Substitutions at the interface between a minibinder and a galectin

The starting design is a helical minibinder of 90 residues that rests its second and third helices against the strands and adjoining loops of its target, a galectin from a laurasiatherian mammal. No experiment underlies this account: the structures and the effects on binding are all computational predictions.

Target sequence: VLYTWHVSLSIGSSVTIRGKPAISFSKNPEMQVDFHTGTDENSDVAFHFQVYFGISVKINNRQNGSWNCDVASSGMPFVDGQPFELHISVLQNEYQVTVNGQKYYSLAHRLPPQSVKFVQVWRDVSLSSVCVCRGM

Starting binder sequence: SLLERYDRFLNSLFEVLDEFGVKTKDARERGEEILGRELPTPELYEEVAQHALFFGKRSPAAEDPEYRRRLREAEREFEELEREAREARQ

Where helix 2 begins, the backbone of binder residues T24, K25 and D26 hydrogen-bonds to target E41. Further along, binder R30 and R37 form salt bridges with target D124. Helix 3 lays E47 and H51 against target W122, F54 and F55 against target F118, and R58 against target T39. Each new design is made from, and compared with, the best so far, called the incumbent. Substitutions always refer to the binder.

The first design, D26Q, is classed as affinity-enhancing in the prediction and becomes the incumbent. The aspartate on helix 2 held a negative charge close to target E41. Glutamine keeps the backbone hydrogen bond to that glutamate and the contact with target W122, and adds a hydrogen bond to target Q32. A neutral amide probably helps both by relieving repulsion and by reaching a new partner.

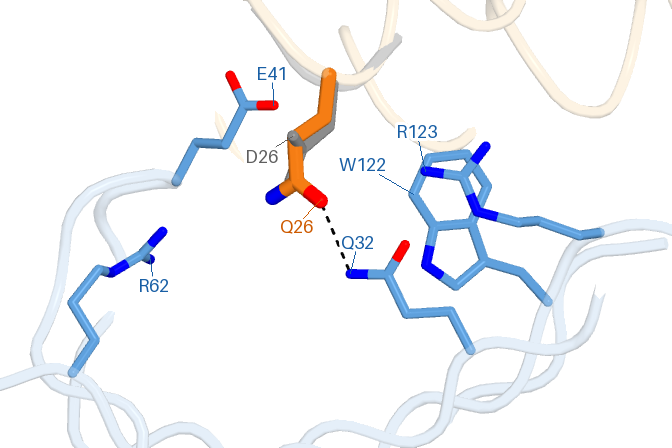
D26Q beside target Q32, E41 and W122, with the old side chain in gray, the new one in orange and target residues in blue. Dashes in these pictures mark polar contacts in a single prediction; a bond that most other predictions lack is treated as absent in the text.

With H51R, predicted binding is weakened relative to the incumbent, and histidine stays. On helix 3, the histidine lies against target L2, E41 and W122. Arginine gains a salt bridge with target E41 and a hydrogen bond to target Q120, but leaves target L2, while binder T24 loses its backbone bond to the glutamate. In this setting, the new polar contacts apparently do not repay the losses.

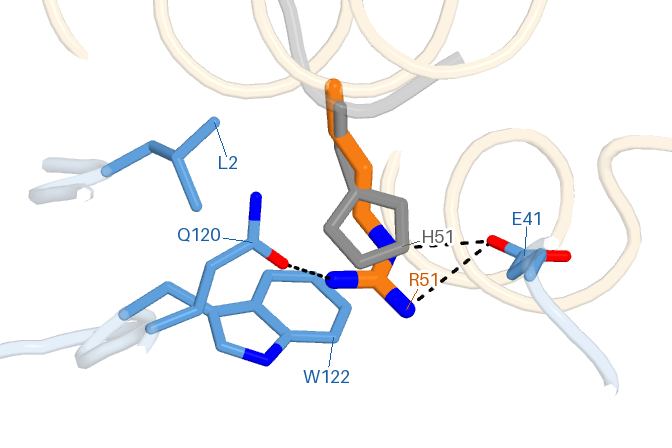
H51R among target L2, E41, Q120 and W122.

Predicted affinity for the design combining T24V, E47S and R58Q falls sharply, and it is set aside. In the incumbent, loop residue T24 bonds through its backbone to target E41; on helix 3, E47 bonds to the backbone of target V1 and R123, and R58 lies against target T39. The variant cannot be placed reliably on the galectin, so its contacts offer no explanation, and no single substitution can be blamed.

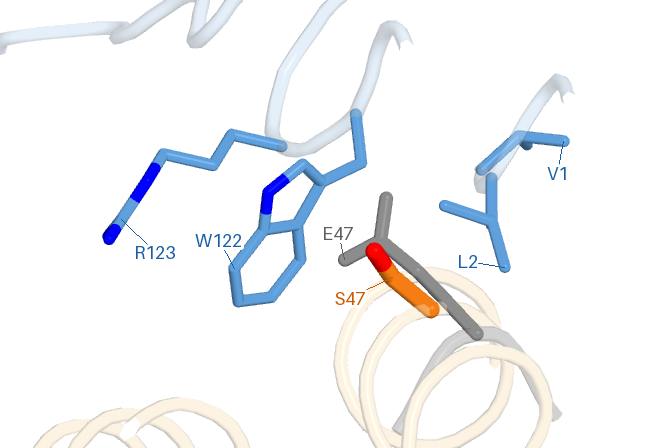
E47S with target V1, L2, W122 and R123.

The design carrying Q26L, L39G and H51R is predicted to be strongly affinity-reducing and is discarded. No dependable binding arrangement emerges. Leucine cannot reproduce the side-chain hydrogen bond from binder Q26 to target Q32, glycine may loosen a loop at a position with no lasting target contact, and H51R has already been unfavorable alone. Their shares in the loss are unresolved.

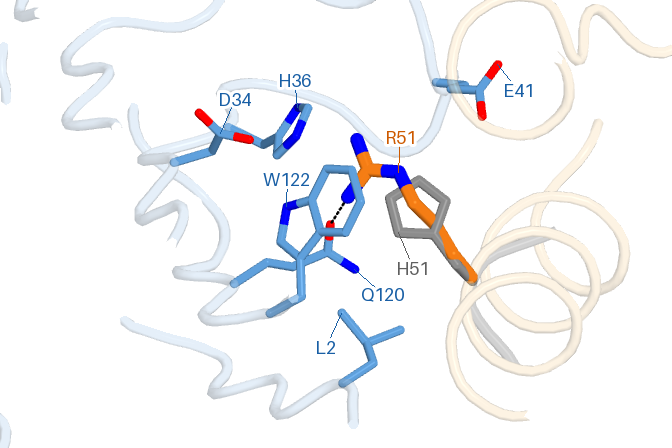
H51R near target D34, H36, E41, Q120 and W122.

For F55L alone, modelled binding is greatly weakened relative to the incumbent, so phenylalanine is retained. Its ring projects from helix 3 into a patch formed by target H36, T39, D40, E41, F118 and Q120. With leucine, the binder has no well-defined position on the target. Since leucine is also hydrophobic, the patch probably needs the size and flat face of the aromatic ring.

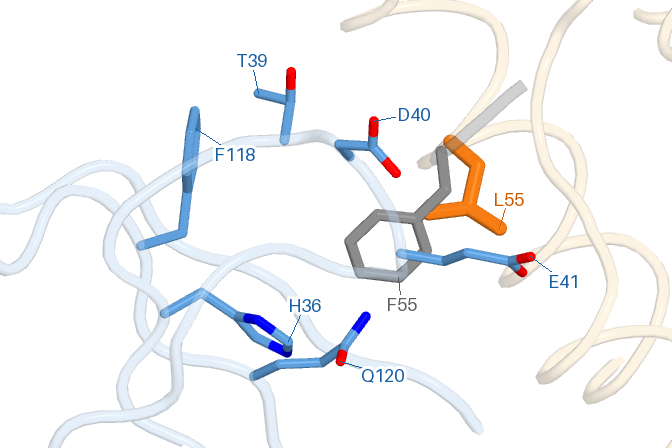
F55L surrounded by target H36, T39, D40, E41, F118 and Q120.

Predicted affinity drops steeply when Q26M, E47D, Q50H and F54W are made together, and none is kept. The complex is too uncertain for new contacts to be read. Methionine lacks the amide that bonds to target Q32, aspartate may be too short to reach the backbone of target V1 and R123, and tryptophan may crowd target T4 and F118. Binder Q50 only grazed target L2, though its replacement could also contribute.

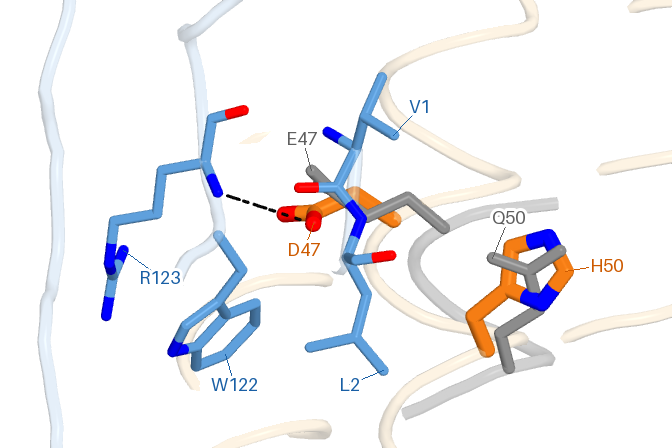
E47D and Q50H beside target V1, L2, W122 and R123.

The combination of K23S, A27S and H51R is computed to be strongly affinity-enhancing, and all three pass into the incumbent. In the loop before helix 2, S23 hydrogen-bonds to target N42, against which lysine merely rested. Where alanine scarcely reached target E41, binder S27 bonds to it through both backbone and hydroxyl. Binder R51 again pairs with target E41 and bonds to target Q120, this time keeping its contact with target L2, although binder T24 again loses its backbone bond. As arginine alone was unfavorable, the serines may supply the gain themselves or may hold the glutamate where arginine can use it.

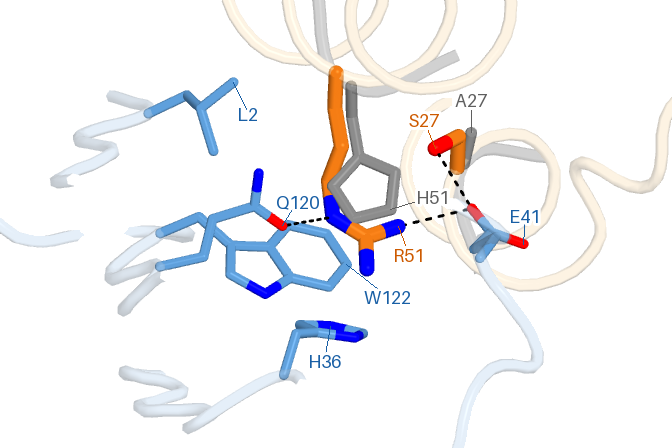
H51R and A27S with target L2, H36, E41, Q120 and W122.

With V16L, S23A, R51H and D64N, computed binding is weaker than that of the incumbent, which stands. Alanine gives up the hydrogen bond to target N42. Histidine preserves the packing at position 51 but loses the salt bridge with target E41 and the bond to target Q120. Binder positions 16, in helix 1, and 64, in a loop, make no persistent target contact before or after, so the lost polar contacts are the likelier cause.

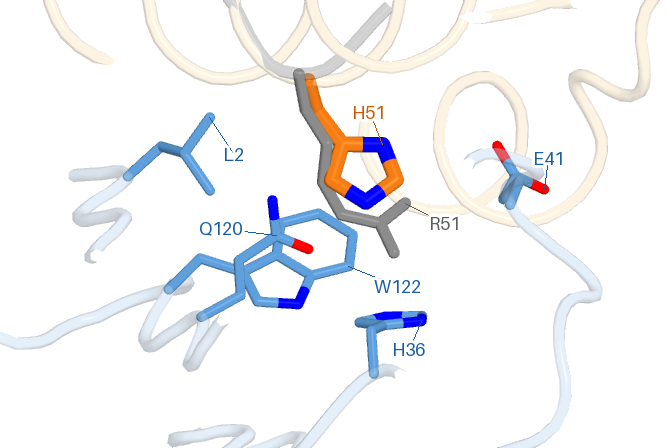
R51H beside target L2, E41, Q120 and W122.

Predicted affinity for the design with T24V, L44Q, E47S and R58Q goes up, making it the incumbent. On helix 3, Q44 hydrogen-bonds to target D124, which leucine only brushed. The small S47 gives up the glutamate's bonds to the target backbone, but still touches target V1 and bonds through its own backbone to target W122. Binder V24 and Q58 rest against target E41 and T39, respectively. Meanwhile, binder R30 gains a salt bridge with target E30, and binder R37 exchanges its bridge with target D124 for bonds to the backbone of target K27 and N28. Three of these substitutions fared very poorly together earlier, which suggests that they depend on Q44, on the substitutions adopted in between, or on both.

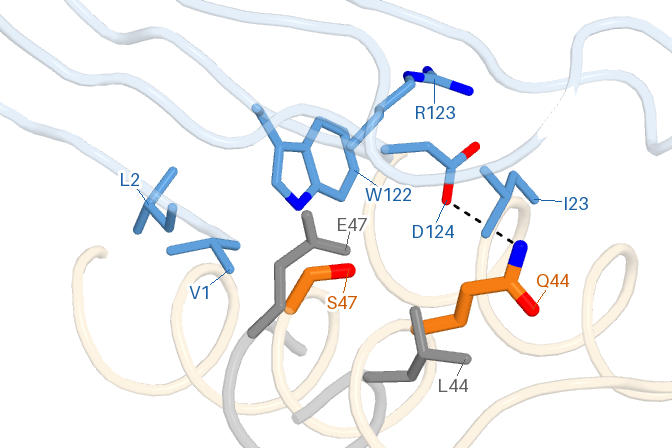
E47S and L44Q near target V1, W122, R123 and D124.

The prediction classes the set R30F, R51H and F55S as severely affinity-reducing, and it is dropped. No credible docked arrangement remains. The substitutions remove the charges that paired binder R30 with target E30 and D124 and binder R51 with target E41, along with the ring lying against target H36 and F118. The result for F55L suggests that losing this ring could suffice, but the effects are not separated here.

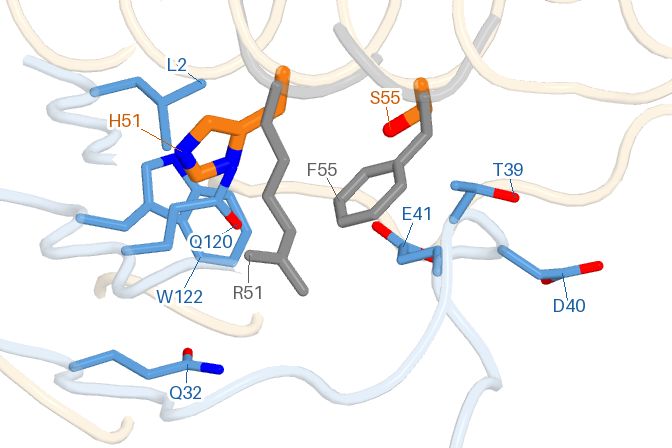
R51H and F55S, with the variant laid onto the earlier design's pose, near target T39, E41, Q120 and W122.

For F78L, predicted binding is essentially unchanged relative to the incumbent, which is retained. Neither side chain at this helix 4 position makes sustained contact with the galectin, which probably accounts for the indifference. Elsewhere, binder S47 trades its bond to target W122 for one to the backbone of target R123.

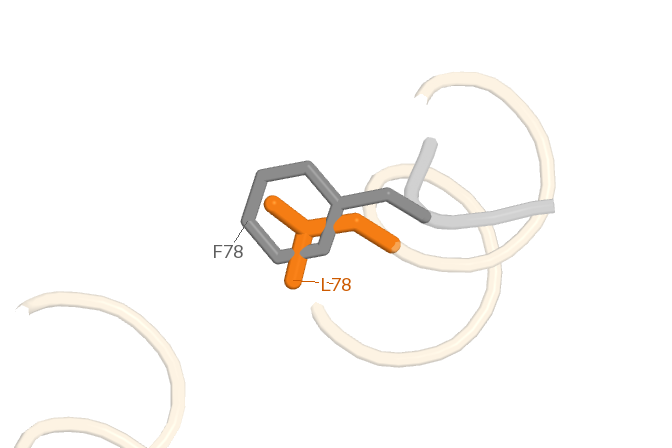
F78L, with no target residue close enough to be drawn.

Expected affinity for the design bearing S47M, F54V and F55N falls a long way, and the incumbent stays. The binder's placement becomes uncertain. Both aromatic rings on helix 3 are gone, one from target L2, T4 and F118 and the other from the patch around target H36, while methionine adds bulk beside target V1. Lost aromatic packing is a plausible cause, though not an isolated one.

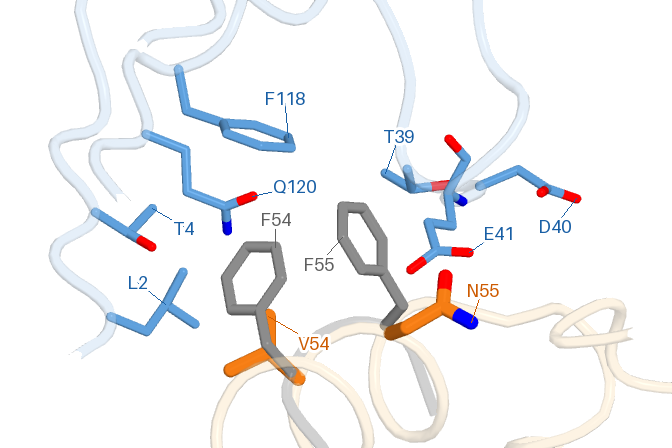
F55N and F54V, with the variant superimposed on the earlier design's pose, beside target L2, T4, T39, E41 and F118.

Together, S23F, S27Y, R51M and F54Y are modelled as affinity-reducing and are not carried forward. The binder sits differently, with Y27 against target H36, T39 and F118, M51 against target L2 and T4, and Y54 against target T4, H6 and F118. Binder F23 finds no steady partner. These positions no longer bond to target E41, N42 or Q120, and the new packing, even with a hydrogen bond from Y27 to target H36, seems an incomplete replacement.

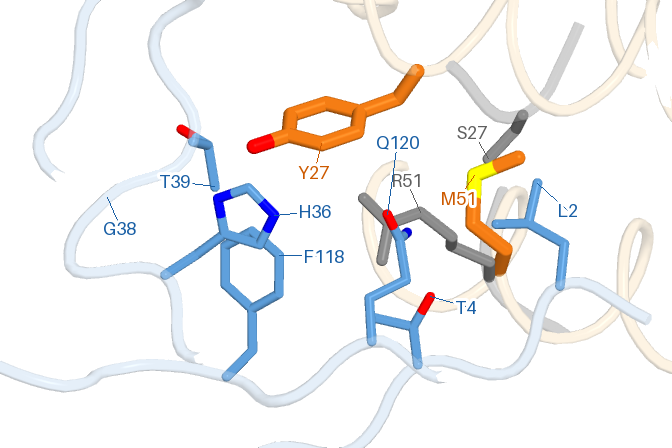
R51M and S27Y, with the old binder laid onto the new pose, near target L2, T4, H36, T39 and F118.

With Q26N, E43N and Q58N, predicted binding is much weaker than the incumbent's, and the design is rejected. The shorter N26 bonds to target E41 in place of target Q32. On helix 3, N43 touches target D124, whereas the glutamate only skimmed target V1, and N58 stays against target T39. Binder S27 loses its side-chain bond to target E41, R30 its bridge with target D124, and R37 its bond to target K27. Shortening residue 26 may disturb this network, but the other substitutions cannot be excluded.

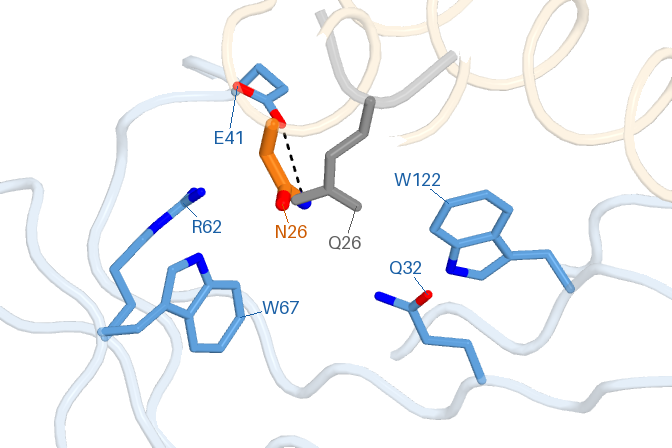
Q26N among target Q32, E41, R62, W67 and W122.

Computed affinity goes down markedly for the design with S47F, R51M and F54Y, leaving the incumbent in place. There is no trustworthy model of this complex. Methionine cannot make arginine's polar contacts with target E41 and Q120, phenylalanine may be too large beside target V1 and W122, and tyrosine brings a hydroxyl to the largely nonpolar contact with target L2, T4 and F118. Any of these could contribute.

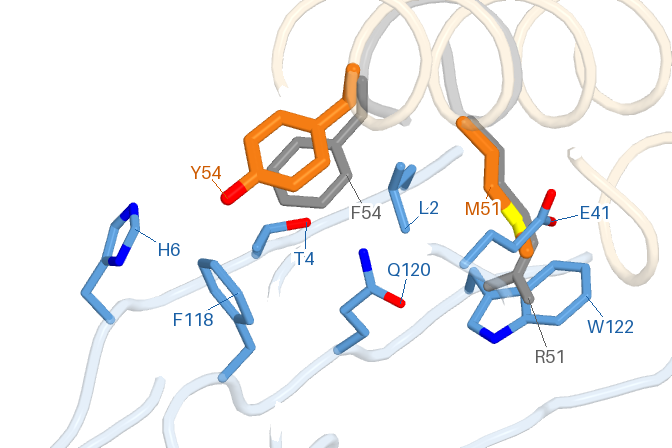
R51M and F54Y with target L2, T4, E41, F118 and Q120.

The single substitution R51I is predicted to be strongly affinity-reducing, and arginine is kept. Isoleucine still lies against target L2 and W122, but the salt bridge with target E41 and the hydrogen bond to target Q120 disappear. Binder R37 also loses its bond to target K27, and binder S47 changes partners. Hydrophobic packing alone thus appears insufficient at position 51.

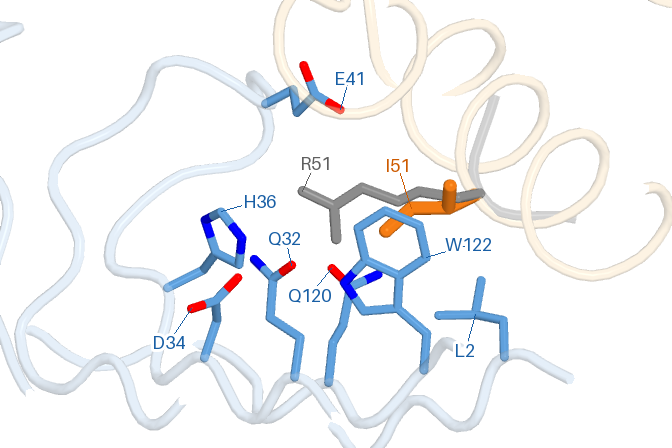
R51I beside target L2, E41, Q120 and W122.

The best design overall is the ninth, which carries K23S, T24V, D26Q, A27S, L44Q, E47S, H51R and R58Q. Its predicted binding is far better than that of the starting design, and its interface is modelled with confidence.

Final binder sequence: SLLERYDRFLNSLFEVLDEFGVSVKQSRERGEEILGRELPTPEQYESVAQRALFFGKQSPAAEDPEYRRRLREAEREFEELEREAREARQ

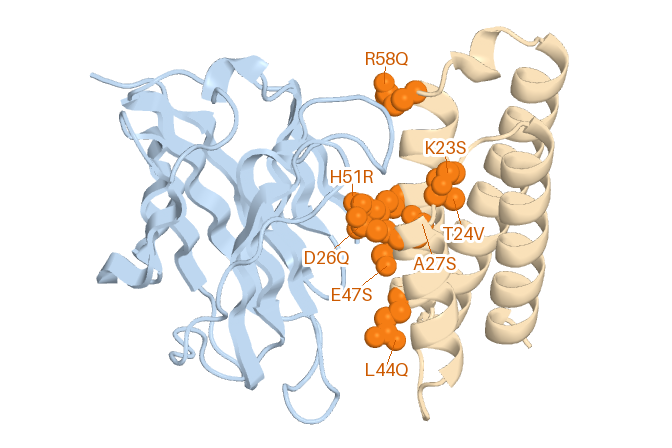
The whole final complex, with the target in pale blue, the binder in pale orange and the side chains that differ from the start as orange spheres.

The predictions favor a binder that surrounds target E41 with hydrogen-bond donors and a positive charge. The backbone of binder residues 25 to 27 and a serine at 27 supply the donors, while a serine at 23 engages neighboring target N42. Position 26 is best served by glutamine, which is neutral and long enough to reach target Q32. Arginine at 51 links target E41 and Q120 while lying against target L2 and W122, but it is favored only in designs that also carry the serines.

Beside this polar center, the predictions favor phenylalanine at binder positions 55 and 54, covering the surface around target F118, although only 55 was tested alone. Toward target E30 and D124, the preferred design offers arginines at 30 and 37 and glutamine at 44, accompanied by a small serine at 47. The changes to avoid are an acidic side chain at 26, loss of the ring at 55, and a purely hydrophobic residue at 51; bulky residues at 47 are also suspect, though seen only in combinations. Substitutions that lower predicted affinity in one setting can belong to a better design once other interface positions change.